The target was a DUF4219 domain-containing protein from Neoptera, possibly a single domain of it.

Target sequence: MEDESYKVPLFDGTNFSNWKLRMEVLLDEYDLLKYVDGKEQITDTEENKKKDRKCKSMIIQRIADSHLEYVKNGKTAKEVWETLVSTFERKGIVGQLYLRRKLLAMKYNDSGSLEKHFLEFDKNIRHLKDCGAKLEDPDIICHLLLTLPKSFDLIVTALDTFIRIIKVTLNFIKGK

Starting design, a 67-residue minibinder: MKELIKAIIDGVGKLFRSKFENDEEVEEILEELREDIKKYPGKDPIGNVLTIIYYVLKYYLRFKKKQ

This is the structural model for those sequences.
């Protein structure tokens, strides 16, 4: 049996529609599509459990490391598949609108963990990019600074100057 | 990477000394920053900038609480 896995490129957050189509064709070839398409009721037999694990494995093996976070908690092939579809199939302005509103509503609470705040910010930026948003580096920095309360105004003003100096230095090193 | 780390430490030091009068507390915080930032593994350019902002804010919050 030929190894067909490389015919489906790794999903890296882009071109989900094409990736989905290729993945569906591959799963159908192996008689595994029924475990994700919801058209049949799958009885709880050992044979079905084994095939579900194989279906899940085939899907996960075609996901780039950068996007495994979306599927790490999925217990069945259907759970993994539905997470991918619900996250990436709703692209365009509607998906971006929800995420942009979420990002603009983000506020750091002085009593909260700064580390958790940055992790959530990074996650929201990644999800927004995955929905097709084009975010330039200055926009990302501006969004982060907008999450900070007024008690940070002094350090934010100083950071703006400092960040500009650092960006120039980093661009010079990169351009060599 | 060493140049970036040095620039972060020097910048934070200048920023904190210009905004805060207690030099002894600033030096204590800079010592902790030096040890903490050595663990930074490096990232792409935007990731480095966000990490810089994180460390500046982290140590700004610690300095503010000591006052």
């Amino acid at each position: 049996m030929e190894d067909e896995s490389y015919k489906v490129p790794l999903f890296d957050g882009t071109n989900f529609s094409n990736w989905k189509l290729r993945m569906e064709v591959l799963l159908d070839e192996y008689d595994l599509l029924k475990y994700v398409d919801g058209k049949e009721q799958i009885t709880d037999t050992e044979e079905n459990k084994k095939k579900d694990r194989k279906c899940k494995s085939m899907i996960i093996q075609r996901i780039a490391d950068s996007h495994l976070e979306y599927v790490k908690n999925g217990k069945t092939a259907k759970e993994v598949w539905e997470t991918l579809v619900s996250t990436f199939e709703r692209k365009g302005i509607v998906g971006q609108l929800y995420l942009r509103r979420k990002l603009l509503a983000m506020k750091y609470n002085d009593s909260g963990s700064l580390e958790k705040h940055f992790l959530e910010f990074d996650k929201n930026i990644r999800h927004l990019k995955d929905c097709g948003a084009k975010l330039e580096d200055p926009d990302i920095i501006c969004h982060l600074l907008l999450t900070l309360p007024k008690s940070f105004d002094l350090i934010v003003t100083a950071l703006d100057t400092f960040i500009r100096i650092i960006k120039v230095t980093l661009n010079f090193i990169k351009g060599k | 990477m060493k140049e970036l780390i040095k620039a972060i430490i020097d910048g934070v030091g200048k920023l904190f000394r210009s905004k805060f009068e207690n030099d002894e507390e600033v030096e204590e915080i800079l010592e902790e920053l030096r040890e903490d930032i050595k663990k930074y593994p490096g990232k792409d350019p935007i990731g480095n900038v966000l990490t810089i902002i994180y460390y500046v804010l982290k140590y700004y919050l610690r300095f503010k609480k000591k006052q």

All structures and outcomes here were computed, and none was measured in an assay.

The binder met a largely hydrophobic surface with its first and third helices. On helix 1, Leu4 lay against target Ile166, Leu15 against Ile155 and Ala158, and Lys19 against Leu154. Helix 3 supplied most of the contacts. Its Ile46, Val49 and Ile53 covered target Asp137, Ile141, Leu144 and Leu159, while Tyr54 rested on target Leu114, Glu115 and Phe118. Further along, binder Val56, Leu57, Tyr60 and Leu61 spanned a patch including target Tyr108, Leu148, Phe152 and Ile155.

## Variant 1: position 61

With p.Leu61Lys, binding was predicted to be better. Near the end of helix 3, leucine had packed against target Tyr108, Leu114 and Phe152. Lysine instead hydrogen-bonded to target Tyr108 and the backbone of Asp110 and Gly112, and binder Pro45 gained contact with target Ile173. A long chain with an amino tip probably suited this border between hydrophobic surface and polar loop. The variant became the working design.

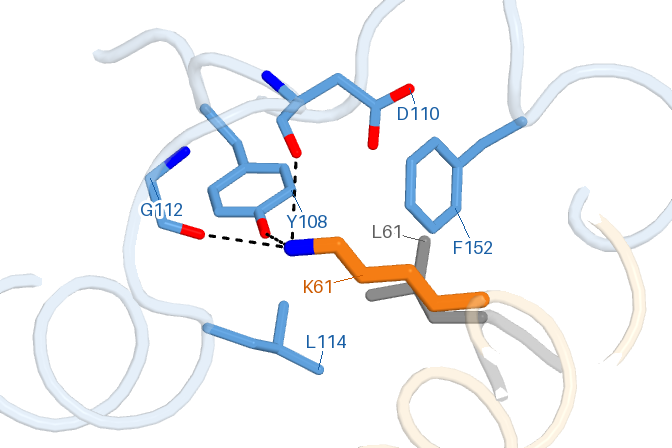
The p.Leu61Lys edit near target Tyr108, Asp110 and Gly112, with the old side chain gray, the new one orange and target residues blue. Only one of the repeated predictions is pictured each time, with dashes for its possible hydrogen bonds; a bond that most other predictions lack is treated as absent in the text.

## Variant 2: position 53

Once p.Ile53Tyr was made, the modelled interaction was undermined. Isoleucine, midway along helix 3, had only grazed target Phe118, Ile141, Leu144 and Leu159. Tyrosine packed against target Phe118, Leu144, Leu145 and Leu148 and hydrogen-bonded to His117 and Thr147. However, binder Leu4, Pro45 and Leu57 lost contacts, suggesting that fitting the ring shifted the rest of the interface. Ile53 stayed.

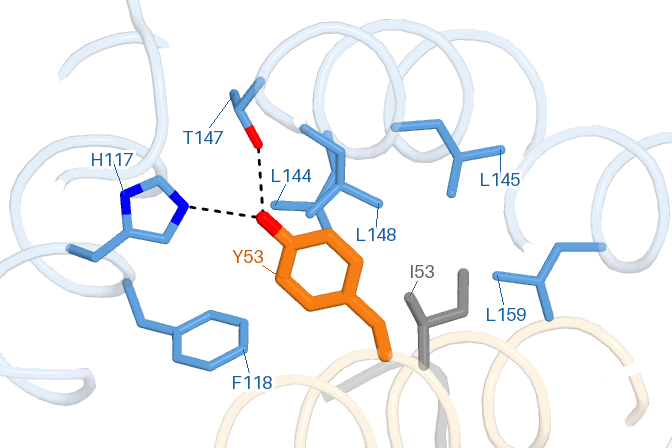
The p.Ile53Tyr edit among target His117, Phe118, Leu144 and Thr147.

## Variant 3: position 54

In a word, the prediction for p.Tyr54Phe was neutral. Both rings rested on target Leu114, Glu115 and Phe118, so the hydroxyl appeared to contribute little. The working design kept tyrosine.

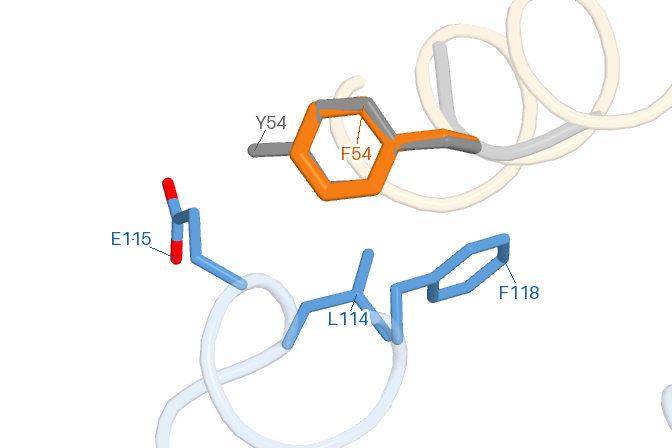
The p.Tyr54Phe edit beside target Leu114, Glu115 and Phe118.

## Variant 4: positions 50 and 61

Variant p.Leu50Val/p.Lys61Pro showed a large loss in predicted affinity. Binder Leu50 had lightly touched target Phe118, Ile140 and Leu144, and Lys61 had bonded to the target loop, but the new complex could not be placed reliably. Proline lacks the amino tip and tends to disrupt helices, making it a plausible cause, although the pairing left the blame unresolved. Both edits were dropped.

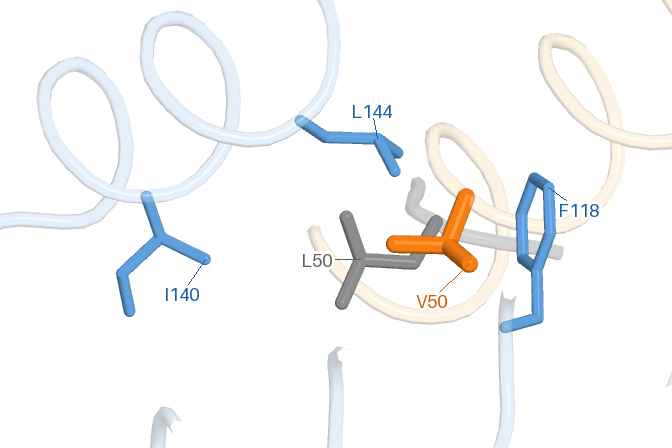
The p.Leu50Val edit near target Phe118, Ile140 and Leu144.

## Variant 5: position 61

When p.Lys61Phe was tried, modelled binding dropped sharply, and no dependable pose emerged. Phenylalanine could not supply lysine's hydrogen bonds to target Tyr108, Asp110 and Gly112. Yet leucine had been accommodated without them, so the ring's bulk and rigidity may also have mattered. Lys61 was retained.

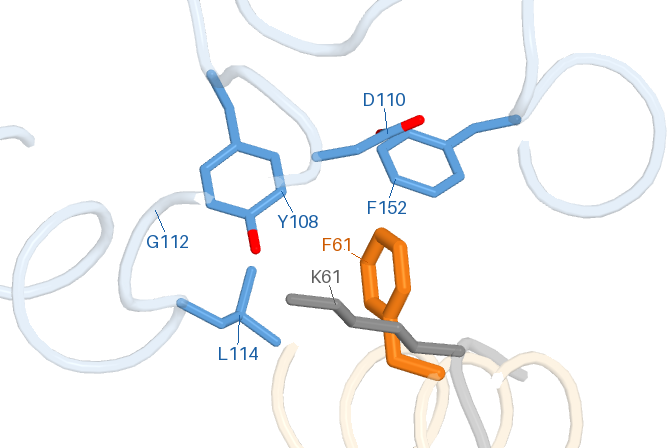
The p.Lys61Phe edit facing target Tyr108, Asp110, Gly112 and Phe152.

## Variant 6: position 54

With p.Tyr54Met, binding was expected to be poorer. Methionine still reached target Leu114, Glu115 and Phe118, and binder Lys58 gained a salt bridge to target Glu115. Meanwhile binder Leu4 lost target Ile166, and Lys61 lost its bond to target Gly112. Since phenylalanine had been tolerated, a flat ring probably seated helix 3 better than a flexible chain. The edit was discarded.

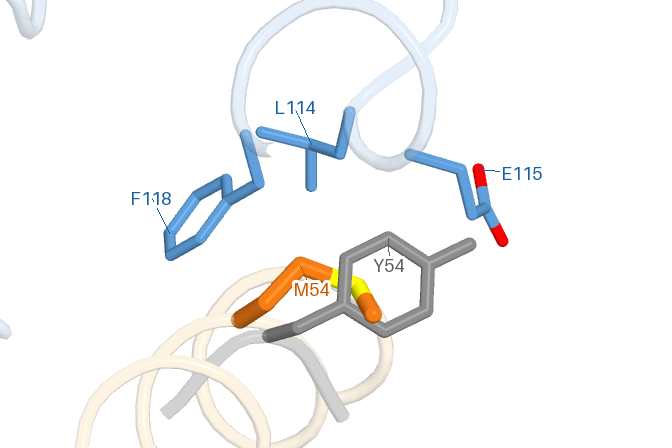
The p.Tyr54Met edit against target Leu114, Glu115 and Phe118.

## Variant 7: position 45

Once p.Pro45Glu was made, the predicted interaction stayed about as it was in the working design. Early in helix 3, proline had touched target Ile173. Glutamate formed a salt bridge with target Lys174 but also sat near the like charge of Asp137, and these effects may have cancelled. Elsewhere, binder Ile53 gained target Phe118 while Val12 lost target Phe162. Pro45 remained.

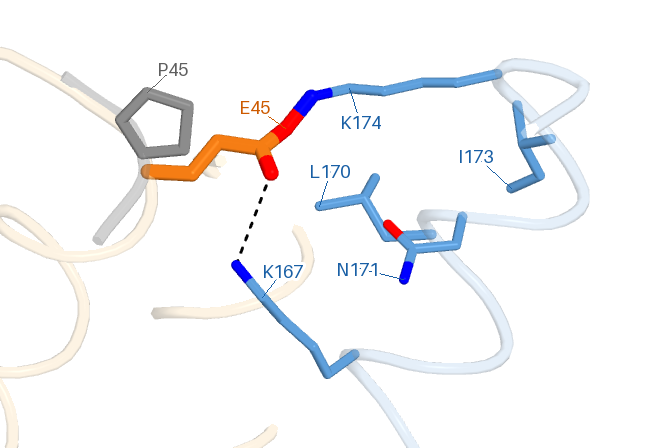
The p.Pro45Glu edit near target Leu170, Ile173 and Lys174.

## Variant 8: position 50

Summed up in a word, the computed result for p.Leu50Phe was worse. Phenylalanine replaced leucine's glancing contacts with packing on target Phe121, Ile140 and Ile141, while binder Pro45 lost target Ile173. As at position 53, added bulk may have displaced the helix, though the contacts did not clearly explain the loss. Leu50 was kept.

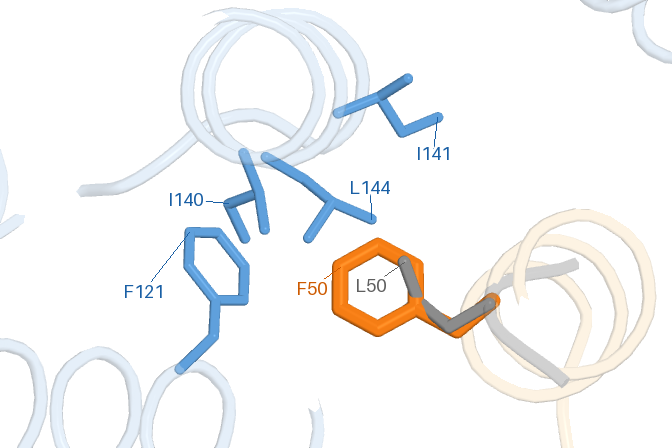
The p.Leu50Phe edit among target Phe121, Ile140, Ile141 and Leu144.

## Variant 9: position 60

Variant p.Tyr60Met brought a large loss in computed affinity. Tyrosine, late in helix 3, had lain against target Phe152 and Ile155; with methionine, the binder's placement became uncertain. The broad ring probably covered this patch in a way a slender chain could not. The working design was unchanged.

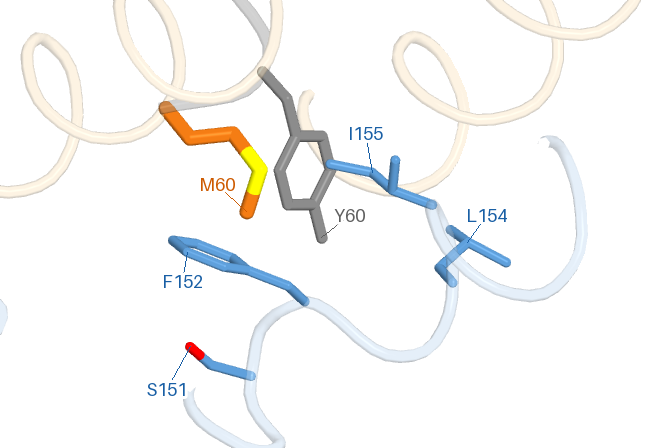
The p.Tyr60Met edit beside target Phe152 and Ile155.

## Variant 10: positions 12 and 60

On trying p.Val12Ala/p.Tyr60Arg, predicted binding fell steeply. Val12 on binder helix 1 had contacted target Phe162, and Tyr60 had covered target Phe152 and Ile155. The variant gave no trustworthy pose. Losing the ring again, this time for a charge over hydrophobic surface, could have sufficed, but the alanine's share was unknown. Neither edit went forward.

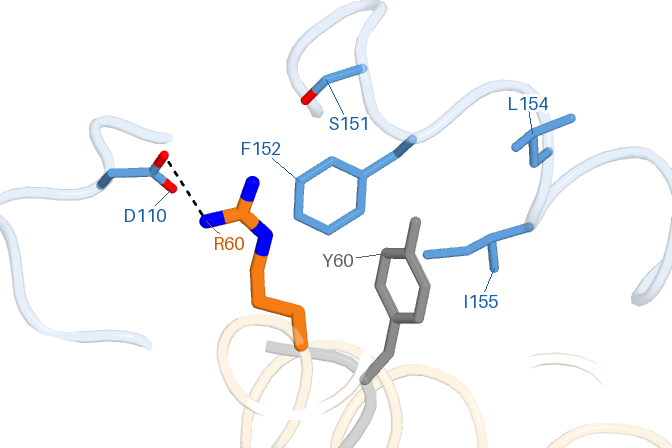
The p.Tyr60Arg edit near target Ser151, Phe152 and Ile155.

## Variant 11: position 8

With p.Ile8Ala, binding was predicted to be far better. Alanine kept isoleucine's contact with target Phe162. Nearby on helix 1, binder Leu4 now reached that ring too, and Ala7 met target Thr161 and Phe162. Binder Val12 lost target Phe162, and Leu57 lost target Ile155. Removing the branched side chain apparently let the start of helix 1 settle closer to the target. This became the working design.

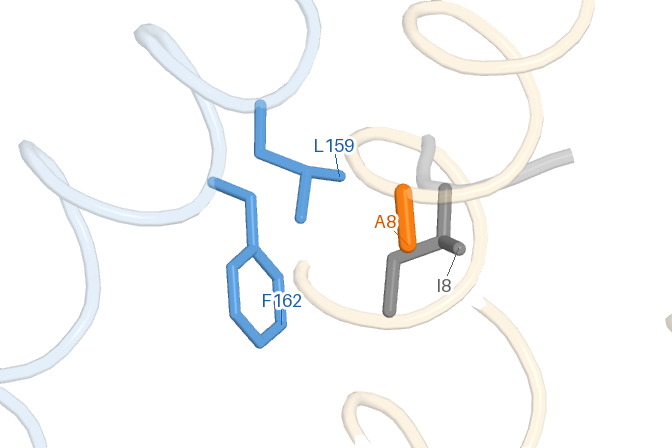
The p.Ile8Ala edit next to target Leu159 and Phe162.

## Variant 12: positions 2 and 64

Once p.Lys2Asp/p.Lys64Arg was made, the modelled interaction was strengthened. Neither residue at binder position 2 held a steady target contact, and Arg64 kept the salt bridge that Lys64 had made to target Asp110. Arginine may pair better with a carboxylate, and aspartate can stabilize the start of a helix, but the contacts did not show which edit helped. Both were carried forward.

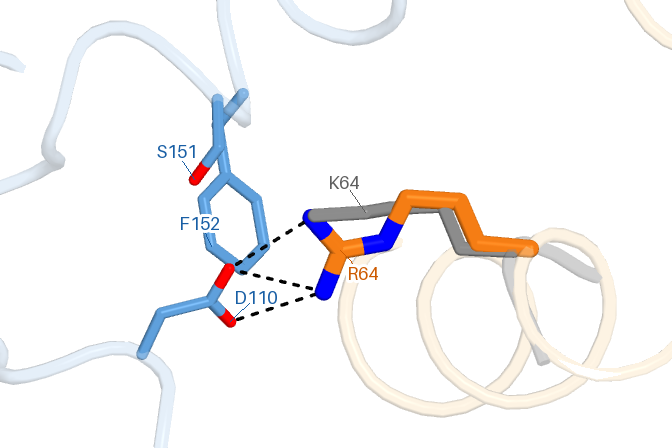
The p.Lys64Arg edit near target Asp110, Ser151 and Phe152.

## Variant 13: position 4

The short verdict on p.Leu4Ser was far worse predicted binding. Leucine had packed against target Phe162, Ile165, Ile166 and Thr169, of which serine kept only Thr169. Binder Ala7 and Ala8 also lost their contacts, although Val49 picked up target Ile166. Leucine's hydrophobic bulk seemed to anchor this end of helix 1, and it stayed.

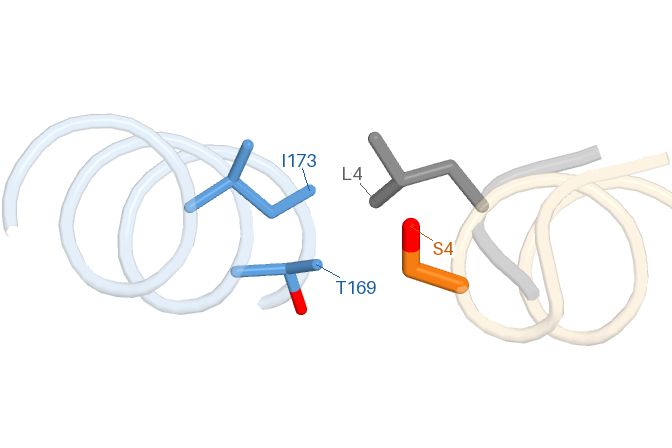
The p.Leu4Ser edit near target Thr169 and Ile173, with the old binder laid onto the new pose.

## Variant 14: position 46

Variant p.Ile46Leu gave essentially no change in predicted affinity. Leucine preserved the contacts with target Asp137 and Ile141 and added Ile140. This early turn of helix 3 seemed to accept either branching pattern. The working design kept isoleucine.

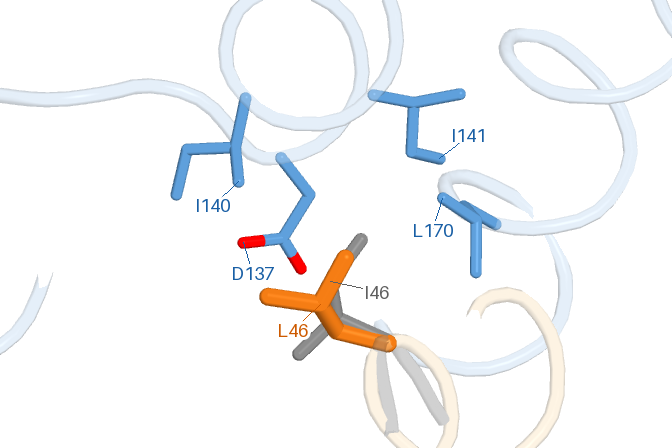
The p.Ile46Leu edit beside target Asp137, Ile140 and Ile141.

## Variant 15: position 15

When p.Leu15Ala was tried, modelled binding dropped. From helix 1, leucine had packed against target Leu154, Ile155 and Ala158, which alanine only brushed. Binder Tyr60 gained target Leu154, apparently without compensating. Unlike position 8, this site seemed to need a longer side chain to reach the target. Leu15 was retained.

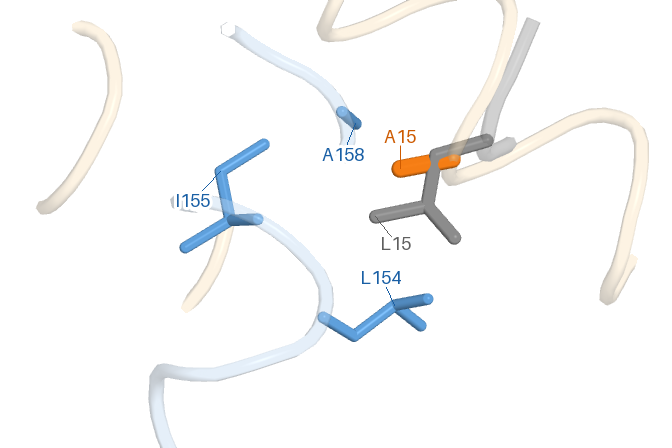
The p.Leu15Ala edit facing target Leu154, Ile155 and Ala158.

## The final design

The best design overall was variant 12, carrying p.Lys2Asp/p.Ile8Ala/p.Leu61Lys/p.Lys64Arg. It was predicted to bind far better than the starting design, with a confidently modelled interface.

Final sequence: MDELIKAAIDGVGKLFRSKFENDEEVEEILEELREDIKKYPGKDPIGNVLTIIYYVLKYYKRFRKKQ

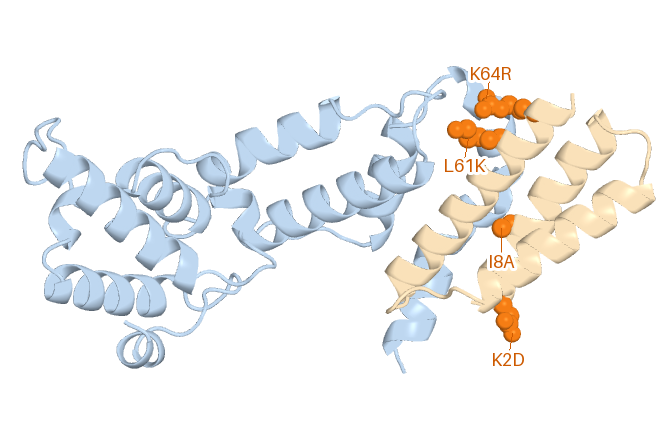
The whole final complex, with the target pale blue, the binder pale orange and side chains that differ from the start as orange spheres.

## What the target wanted

On binder helix 1, the predictions favored hydrophobic bulk at Leu4 and Leu15, with a small residue at position 8 against target Phe162. On helix 3, they favored aliphatic residues over larger rings at 50 and 53, either isoleucine or leucine at 46, and aromatic rings at 54 and 60, over target Phe118 and Phe152 respectively. At the target's polar loop, they favored Lys61 for hydrogen bonding. Position 64 held a positive charge opposite target Asp110, though arginine's advantage was never isolated.

The predictions argued against shrinking Leu4 or Leu15, replacing Tyr54 or Tyr60 with methionine, and putting rings at 50, 53 or 61. Extra local contacts alone did not ensure better predicted binding: the favored side chains appeared to be those that let both helices sit against the target together.